The site on the putative flavodoxin protein WrbA from Bacillota poses a problem of mixed chemistry. Aromatic rings and methionines lie among aspartates and glutamates, largely on loops, so a binder has to cover greasy surface without burying charges that have no partner. The structures and outcomes described here are all computed predictions, and none has been checked by experiment.

Target sequence: MKANVIFHSVCGNTYIMAKMIHEKLNGHGIDSSLFRVQDENIDKIAGMFEVAREHLDEIKAVPVASAKDALDCDYIFMGCPTYFGNVSGQMKLYMDSLCDFWVDAKLYGTKLISFTTCGTPEGGGDFCLGAINTFAHHMGMIPMPVPSNLIPGKSLPAYGLMHYTGDMSDLRPCEDAEKAISAIVEMVAGGRI

Starting minibinder, 90 residues: SEEDEEHDREMRRLFRELVEVLKNGGDIREASKLFYAFRQAFRERLGKQLSPEEAVRRLRKNAGSEEEGEEMAEAYLEEYALNMAAAFYS

The two are predicted to dock like this:
């Protein structure tokens, strides 16, 4: 079983989620590689905001995704911050780079689990997850739900993994994010999805 | 407690440094670092983040003088406005 994690991040919150997913996949003995989507402006933004600078070196140590890194996977975890109720422009450019795989149906049947970070519940994070899932449909991939009842006493977003980062992007993924990621990774490892 | 008192002193120190940075022509990176450190310390002590209005109210109430309270409140609001774009990047 091969499960790659492909993410875009600036302030580090999406990176922390991607790293948690990657580490938990490996902890279950699943072959997993972690890739970042290129962001040519990341150094400039980190120069302005300490929240971005805190994880900059860690993000930059992750290899940059190319189109081939989406191939030969049973699962792709794909995530980016929510920009104006949509995917980041950087993630959209990566998606567009997969055009030849649409032509040749090379991603057909690959399962996709979307994830995002968003400042507040009103920020359109569900629209971002929906955009990733819609991309998956066009590529012949299978977008996987996050069952809202995976964690007792909590209601989870159904369209993918979500973390709310606050008014300055400085609320880092924590126990709740870790529990949701663990629940979905355990279902992947158990063959339930 | 002794840890609570230490956190309060650290928060005041961070904002006094922020005021000095802004008075001296404002190094953007240093100001952002001090602002981030303050928000982290505040969240750690209180278990939540406060609105800018509540944060300013607390800074004024706990300042050593009315003048210091106004300086710290102004510094907080200026830095908050400069960092609002960080919310976009999530």

Each variant carries mutations in the binder and is compared with the reference, the best design up to that point.

In the model, S32->I together with N83->M seems to hurt binding badly. In the reference, binder S32 on helix 2 hydrogen-bonds to the backbone of target E50, while N83 on helix 4 rests against target F49 and M168. Isoleucine has no hydroxyl to make that bond, but the variant cannot be placed reliably on the target, and neither mutation can be blamed alone.

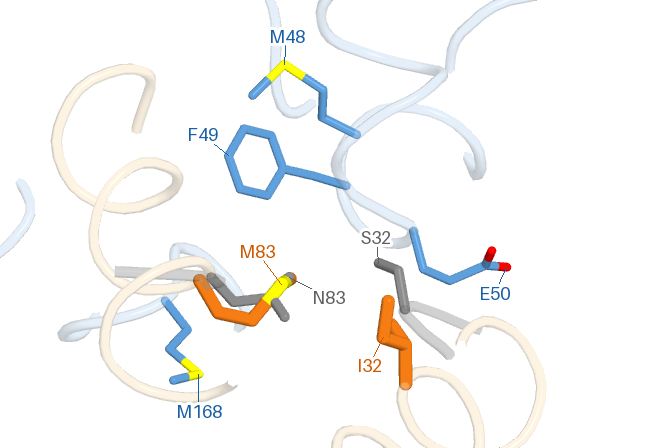
S32->I and N83->M are shown with old side chains in gray, new ones in orange, and target M48, F49, E50 and M168 in blue. The close-ups each come from a single predicted structure, whose polar contacts are dashed; only those that persist from model to model count as bonds in the text.

Under F35->L, predicted binding is better. Both side chains reach from helix 2 to target M168, so the contact stays hydrophobic. The smaller leucine may fit the methionine more comfortably than a rigid ring does, although binder S32 loses its bond to the target E50 backbone. L35 enters the reference.

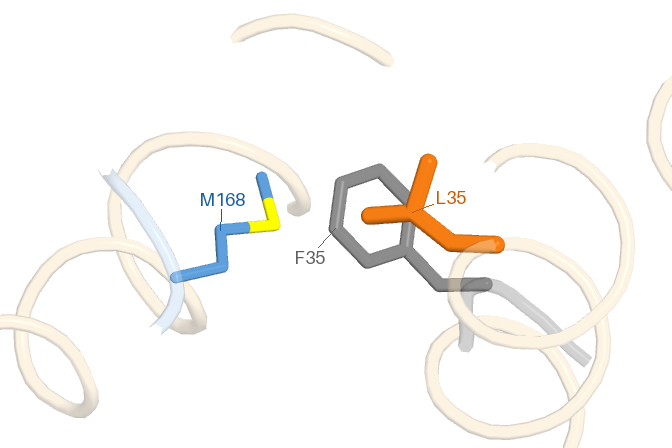
F35->L is shown beside target M168.

The Q40->K variant is expected to bind more strongly than the reference. Glutamine at this helix 2 position has no lasting contact, whereas lysine just grazes target E54. Opposite charges attract, but so marginal a contact is a thin explanation. K40 is carried forward.

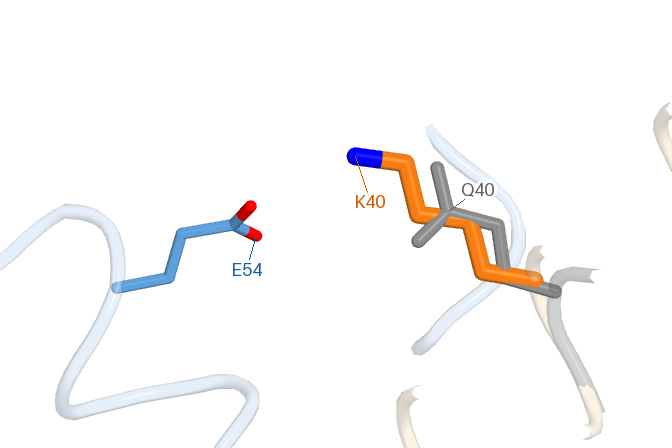
Q40->K is shown near target E54.

The variant combining F15->R and E79->Q roughly keeps its predicted affinity. Neither position, on helices 1 and 4 respectively, engages the target before or after. Binder R29 and Y89 lose touch with target R53 and F49 at no evident net cost, and the reference stands.

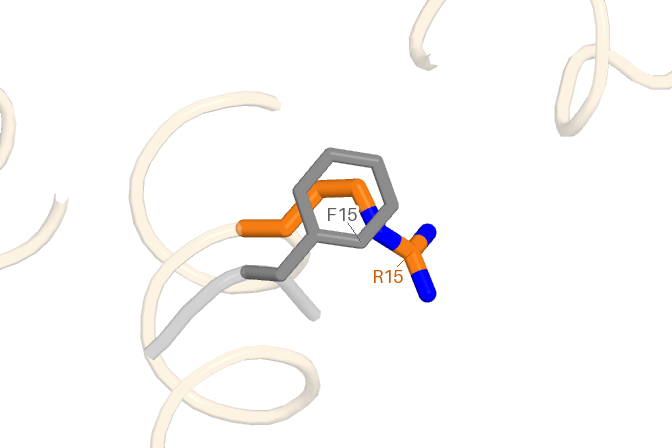
F15->R is shown with no target residue close enough to draw.

As a result of Q49->V and S90->V, computed affinity decreases sharply. Binder Q49 normally hydrogen-bonds to target D170. The terminal S90 nestles against target P81, T117 and C118, and its backbone bonds to target N13, T117 and S169. Valine cannot replace the glutamine's bond and might crowd the terminus, but the variant has no dependable bound structure and the effects cannot be separated.

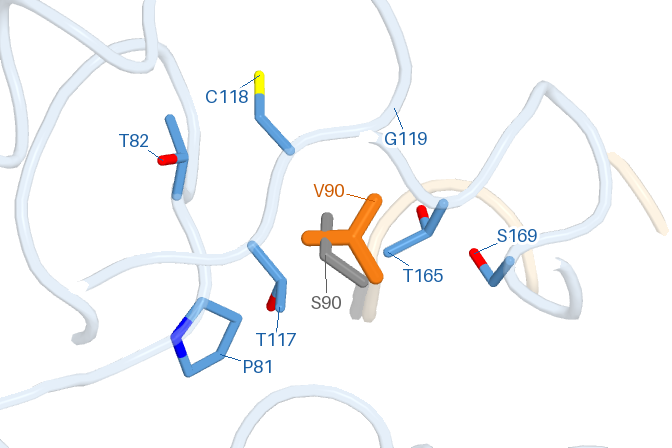
S90->V is shown among target residues including P81, T117, C118 and S169.

The K40->N substitution is about neutral for predicted affinity. Asparagine gives up the faint contact with target E54, and binder Y36 shifts from E54 toward target M168. A positive charge at position 40 therefore looks dispensable, which leaves lysine's advantage over glutamine unexplained. The reference keeps K40.

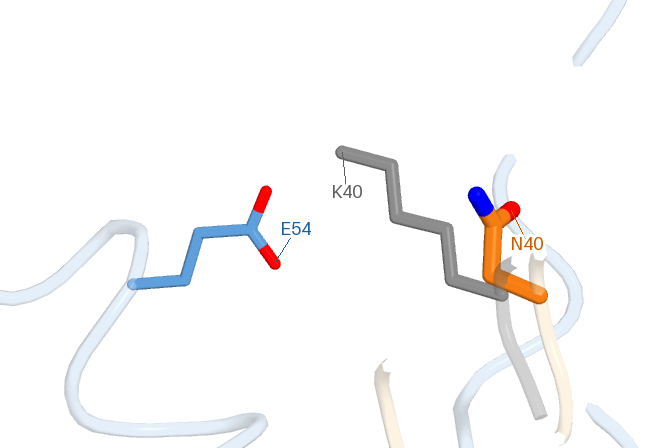
K40->N is shown near target E54.

L35->S seems to hurt modelled binding. Serine no longer reaches target M168, and the binder also loses the R39 salt bridge to target D167 and the Q49 bond to target D170. Since leucine and phenylalanine both meet the methionine, serine is probably too short and polar to cover it.

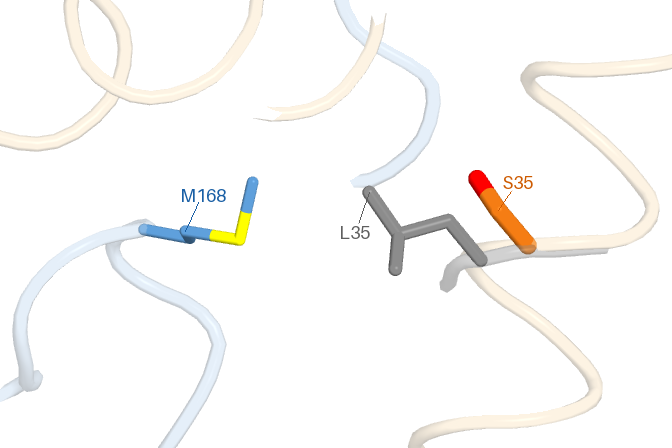
L35->S is shown beside target M168.

Under A86->M, predicted binding is far worse. This helix 4 alanine sits against target F49 and M168, with its backbone bonded to target S169. Methionine keeps all of that and adds target V51, yet binder L35 parts from M168 and R39 loses its salt bridge to target D170. The longer side chain probably acts as a wedge, gaining contact at its neighbours' expense.

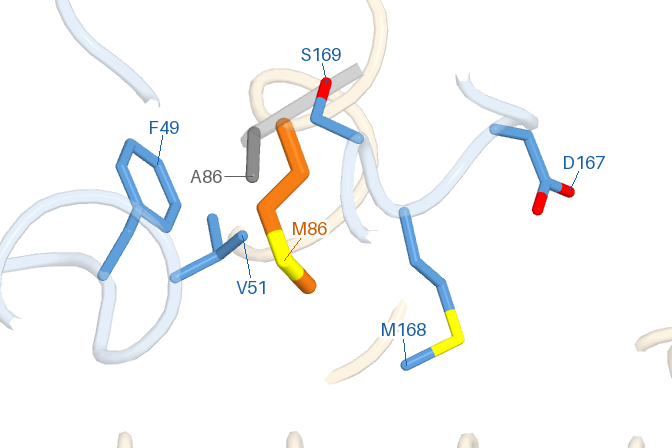
A86->M is shown with target F49, V51, D167, M168 and S169.

The E44->K variant is expected to bind on par with the reference. Neither side chain holds a target contact from this part of helix 2, which may be why reversing the charge matters little even against an acidic site. E44 stays.

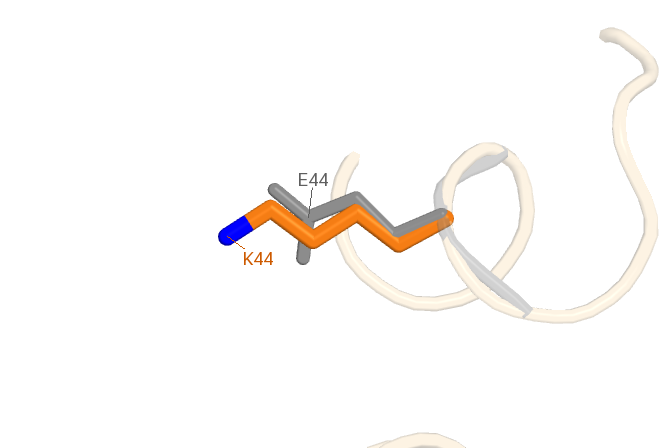
E44->K is shown with no target residue in drawing range.

The Y89->M variant loses much of its predicted affinity. The binder's tyrosine lies in a hydrophobic cluster formed by target V10, I45, F49 and Y83. With methionine, the model finds no trustworthy binding arrangement. A flexible hydrophobic chain apparently cannot stand in for the broad ring.

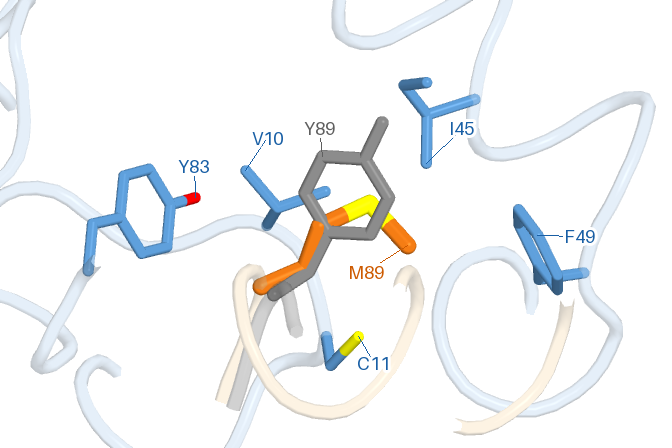
Y89->M is shown with target V10, C11, I45, F49 and Y83.

As a result of Y89->T, computed affinity falls steeply. Of the cluster around the tyrosine, threonine only brushes target Y83, and binder R39 loses its salt bridge to target D167. New contacts elsewhere, such as binder M84 with D167, do not compensate. Both replacements suggest that position 89 needs the size and flat shape of an aromatic ring.

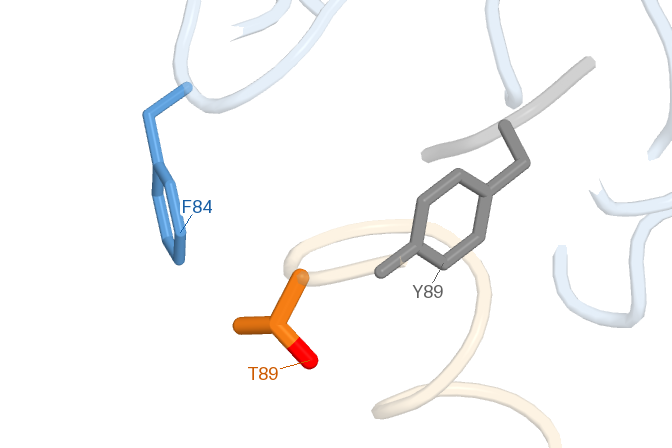
Y89->T is shown with target F84, the old binder laid onto the new pose.

The Y80->R substitution greatly reduces predicted affinity. From helix 4, the tyrosine hydrogen-bonds to target D167 and leans on target M168. Arginine could in principle pair with the aspartate, but it settles on no target residue, and the binder's L35 contact with M168 and R39 salt bridge to target D170 also go. The ring probably serves both to cover the methionine and to aim the hydroxyl.

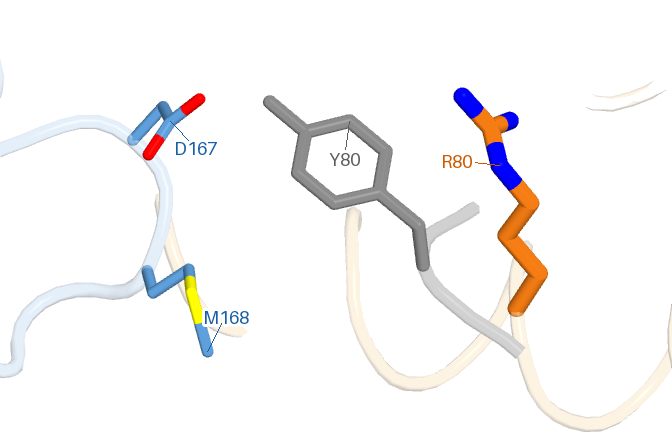
Y80->R is shown with target D167 and M168.

L50->P seems not to matter for modelled binding. The leucine, in a binder loop, has no persistent target contact, and proline only skims target D167. Binder Y36 trades target E54 for M168. The loop appears to tolerate a stiffer backbone, but L50 is retained.

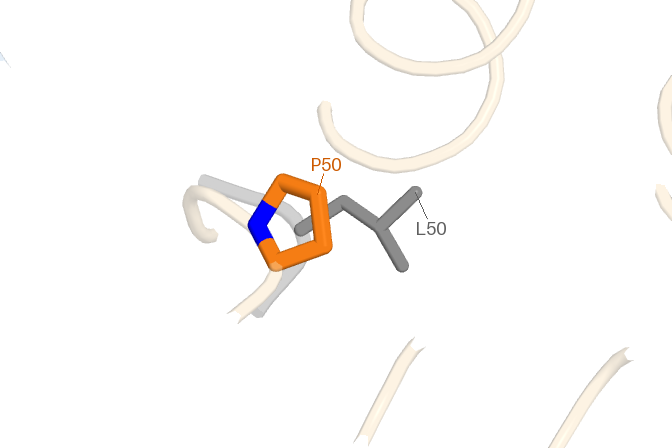
L50->P is shown with no target residue near enough to draw.

Under F15->M, predicted binding is better. Neither side chain engages the target, so direct contacts do not explain the gain. Elsewhere, binder I28 meets target M48, and binder N83 replaces A85 against target F49. Methionine may let the helices settle differently, a benefit not seen when arginine was tried here alongside E79->Q. M15 joins the reference.

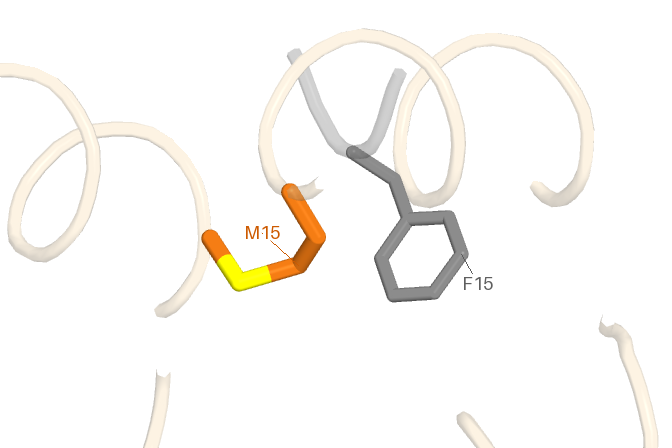
F15->M is shown with the old binder laid onto the new pose and no target residue close enough to draw.

The A86->M variant, now made with M15 present, is expected to bind far more weakly than the reference. Methionine again adds target V51 to the alanine's contacts, and binder L35 again leaves target M168. Binder S32 and Y36 also lose their hold on target E50, though binder R29 gains a salt bridge to it. The same outcome in both backgrounds supports the idea that space here is tight.

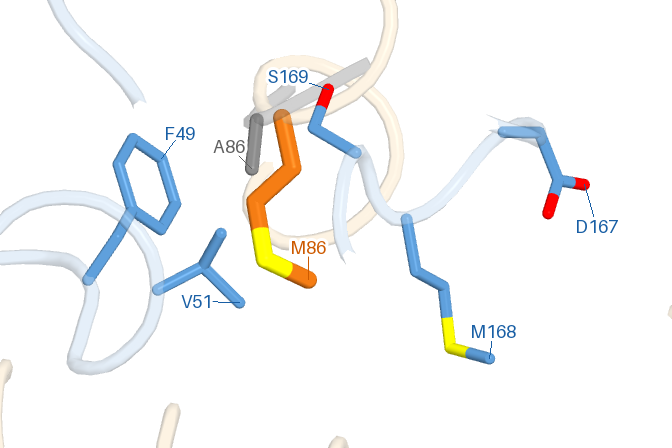
A86->M is shown amid target F49, V51, D167, M168 and S169.

The variant carrying L35->F and F88->H loses predicted affinity. Position 35 still meets target M168, and histidine lies against target Y83 and F84 as phenylalanine did, while binder N83 loses M168. The earlier preference for L35 could account for the decline, so any cost of the more polar ring at 88 is unresolved.

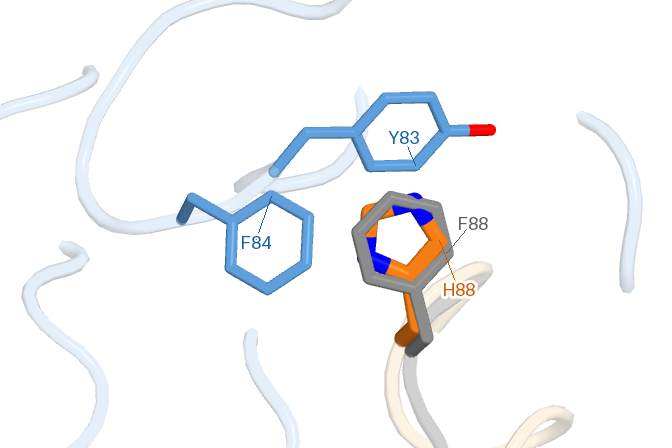
F88->H is shown with target Y83 and F84.

As a result of R58->E and N83->Q, computed affinity increases. Position 58, on helix 3, stays out of contact with the target. Glutamine at 83 keeps the asparagine's contacts with target F49 and M168 and, being a methylene longer, reaches the backbone of target M48 with a hydrogen bond. Binder A85 also returns to F49. The new bond is a plausible cause, but neither mutation is tested alone, and both are kept.

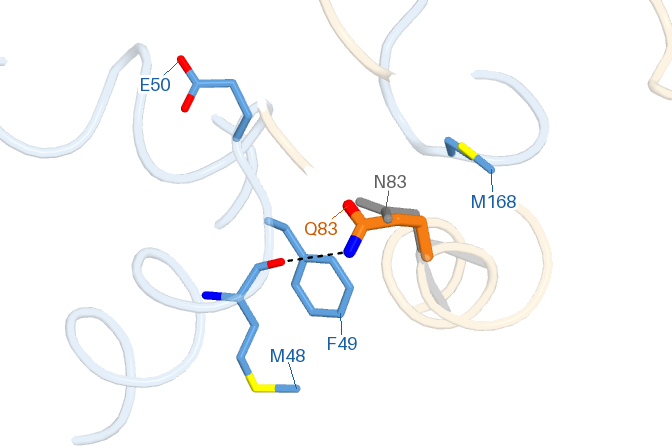
N83->Q is shown with target M48, F49, E50 and M168.

This variant is the best overall, carrying F15->M, F35->L, Q40->K, R58->E and N83->Q. It is predicted to bind far better than the starting design, and its interface is modelled with confidence.

Final sequence: SEEDEEHDREMRRLMRELVEVLKNGGDIREASKLLYAFRKAFRERLGKQLSPEEAVRELRKNAGSEEEGEEMAEAYLEEYALQMAAAFYS

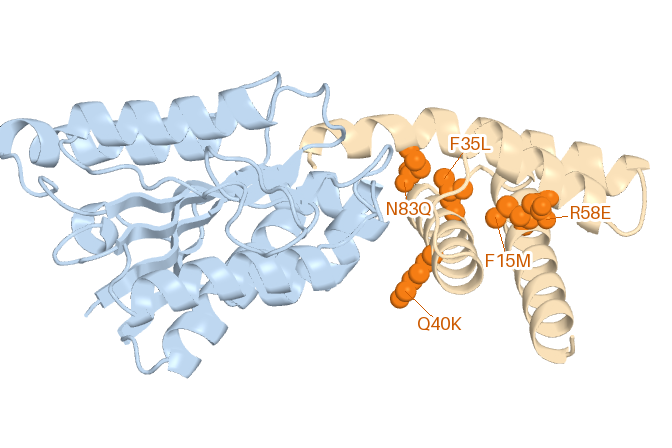
The whole final complex is shown with the target in pale blue, the binder in pale orange, and side chains that differ from the start as orange spheres.

Against this target, the predictions favor a close hydrophobic fit from binder helices 2 and 4, bordered by polar partners. Around target M168 and F49, they prefer leucine at binder position 35, a small alanine at 86, and tyrosine at 80, which also bonds to target D167. Glutamine suits 83, with the caveat that it is only seen alongside E58. Binder Y89 supplies the ring for target V10, I45 and F49, while binder F88 covers target Y83 and F84.

On the polar border, the best model pairs binder R39, R43 and Q49 with the target's D167–D170 loop. It also bonds binder S32 and Y36 to target E50 and E54, and anchors the binder's terminus through the S90 backbone, though none of these positions is tested singly. Methionine is favored at 15, apparently indirectly, while 44 and 50 tolerate the changes tried and 40 accepts lysine or asparagine. The predictions argue against bulk at 86, a small polar residue at 35, loss of the ring at 80 or 89, and the paired hydrophobic replacements at 32 and 83 or at 49 and 90.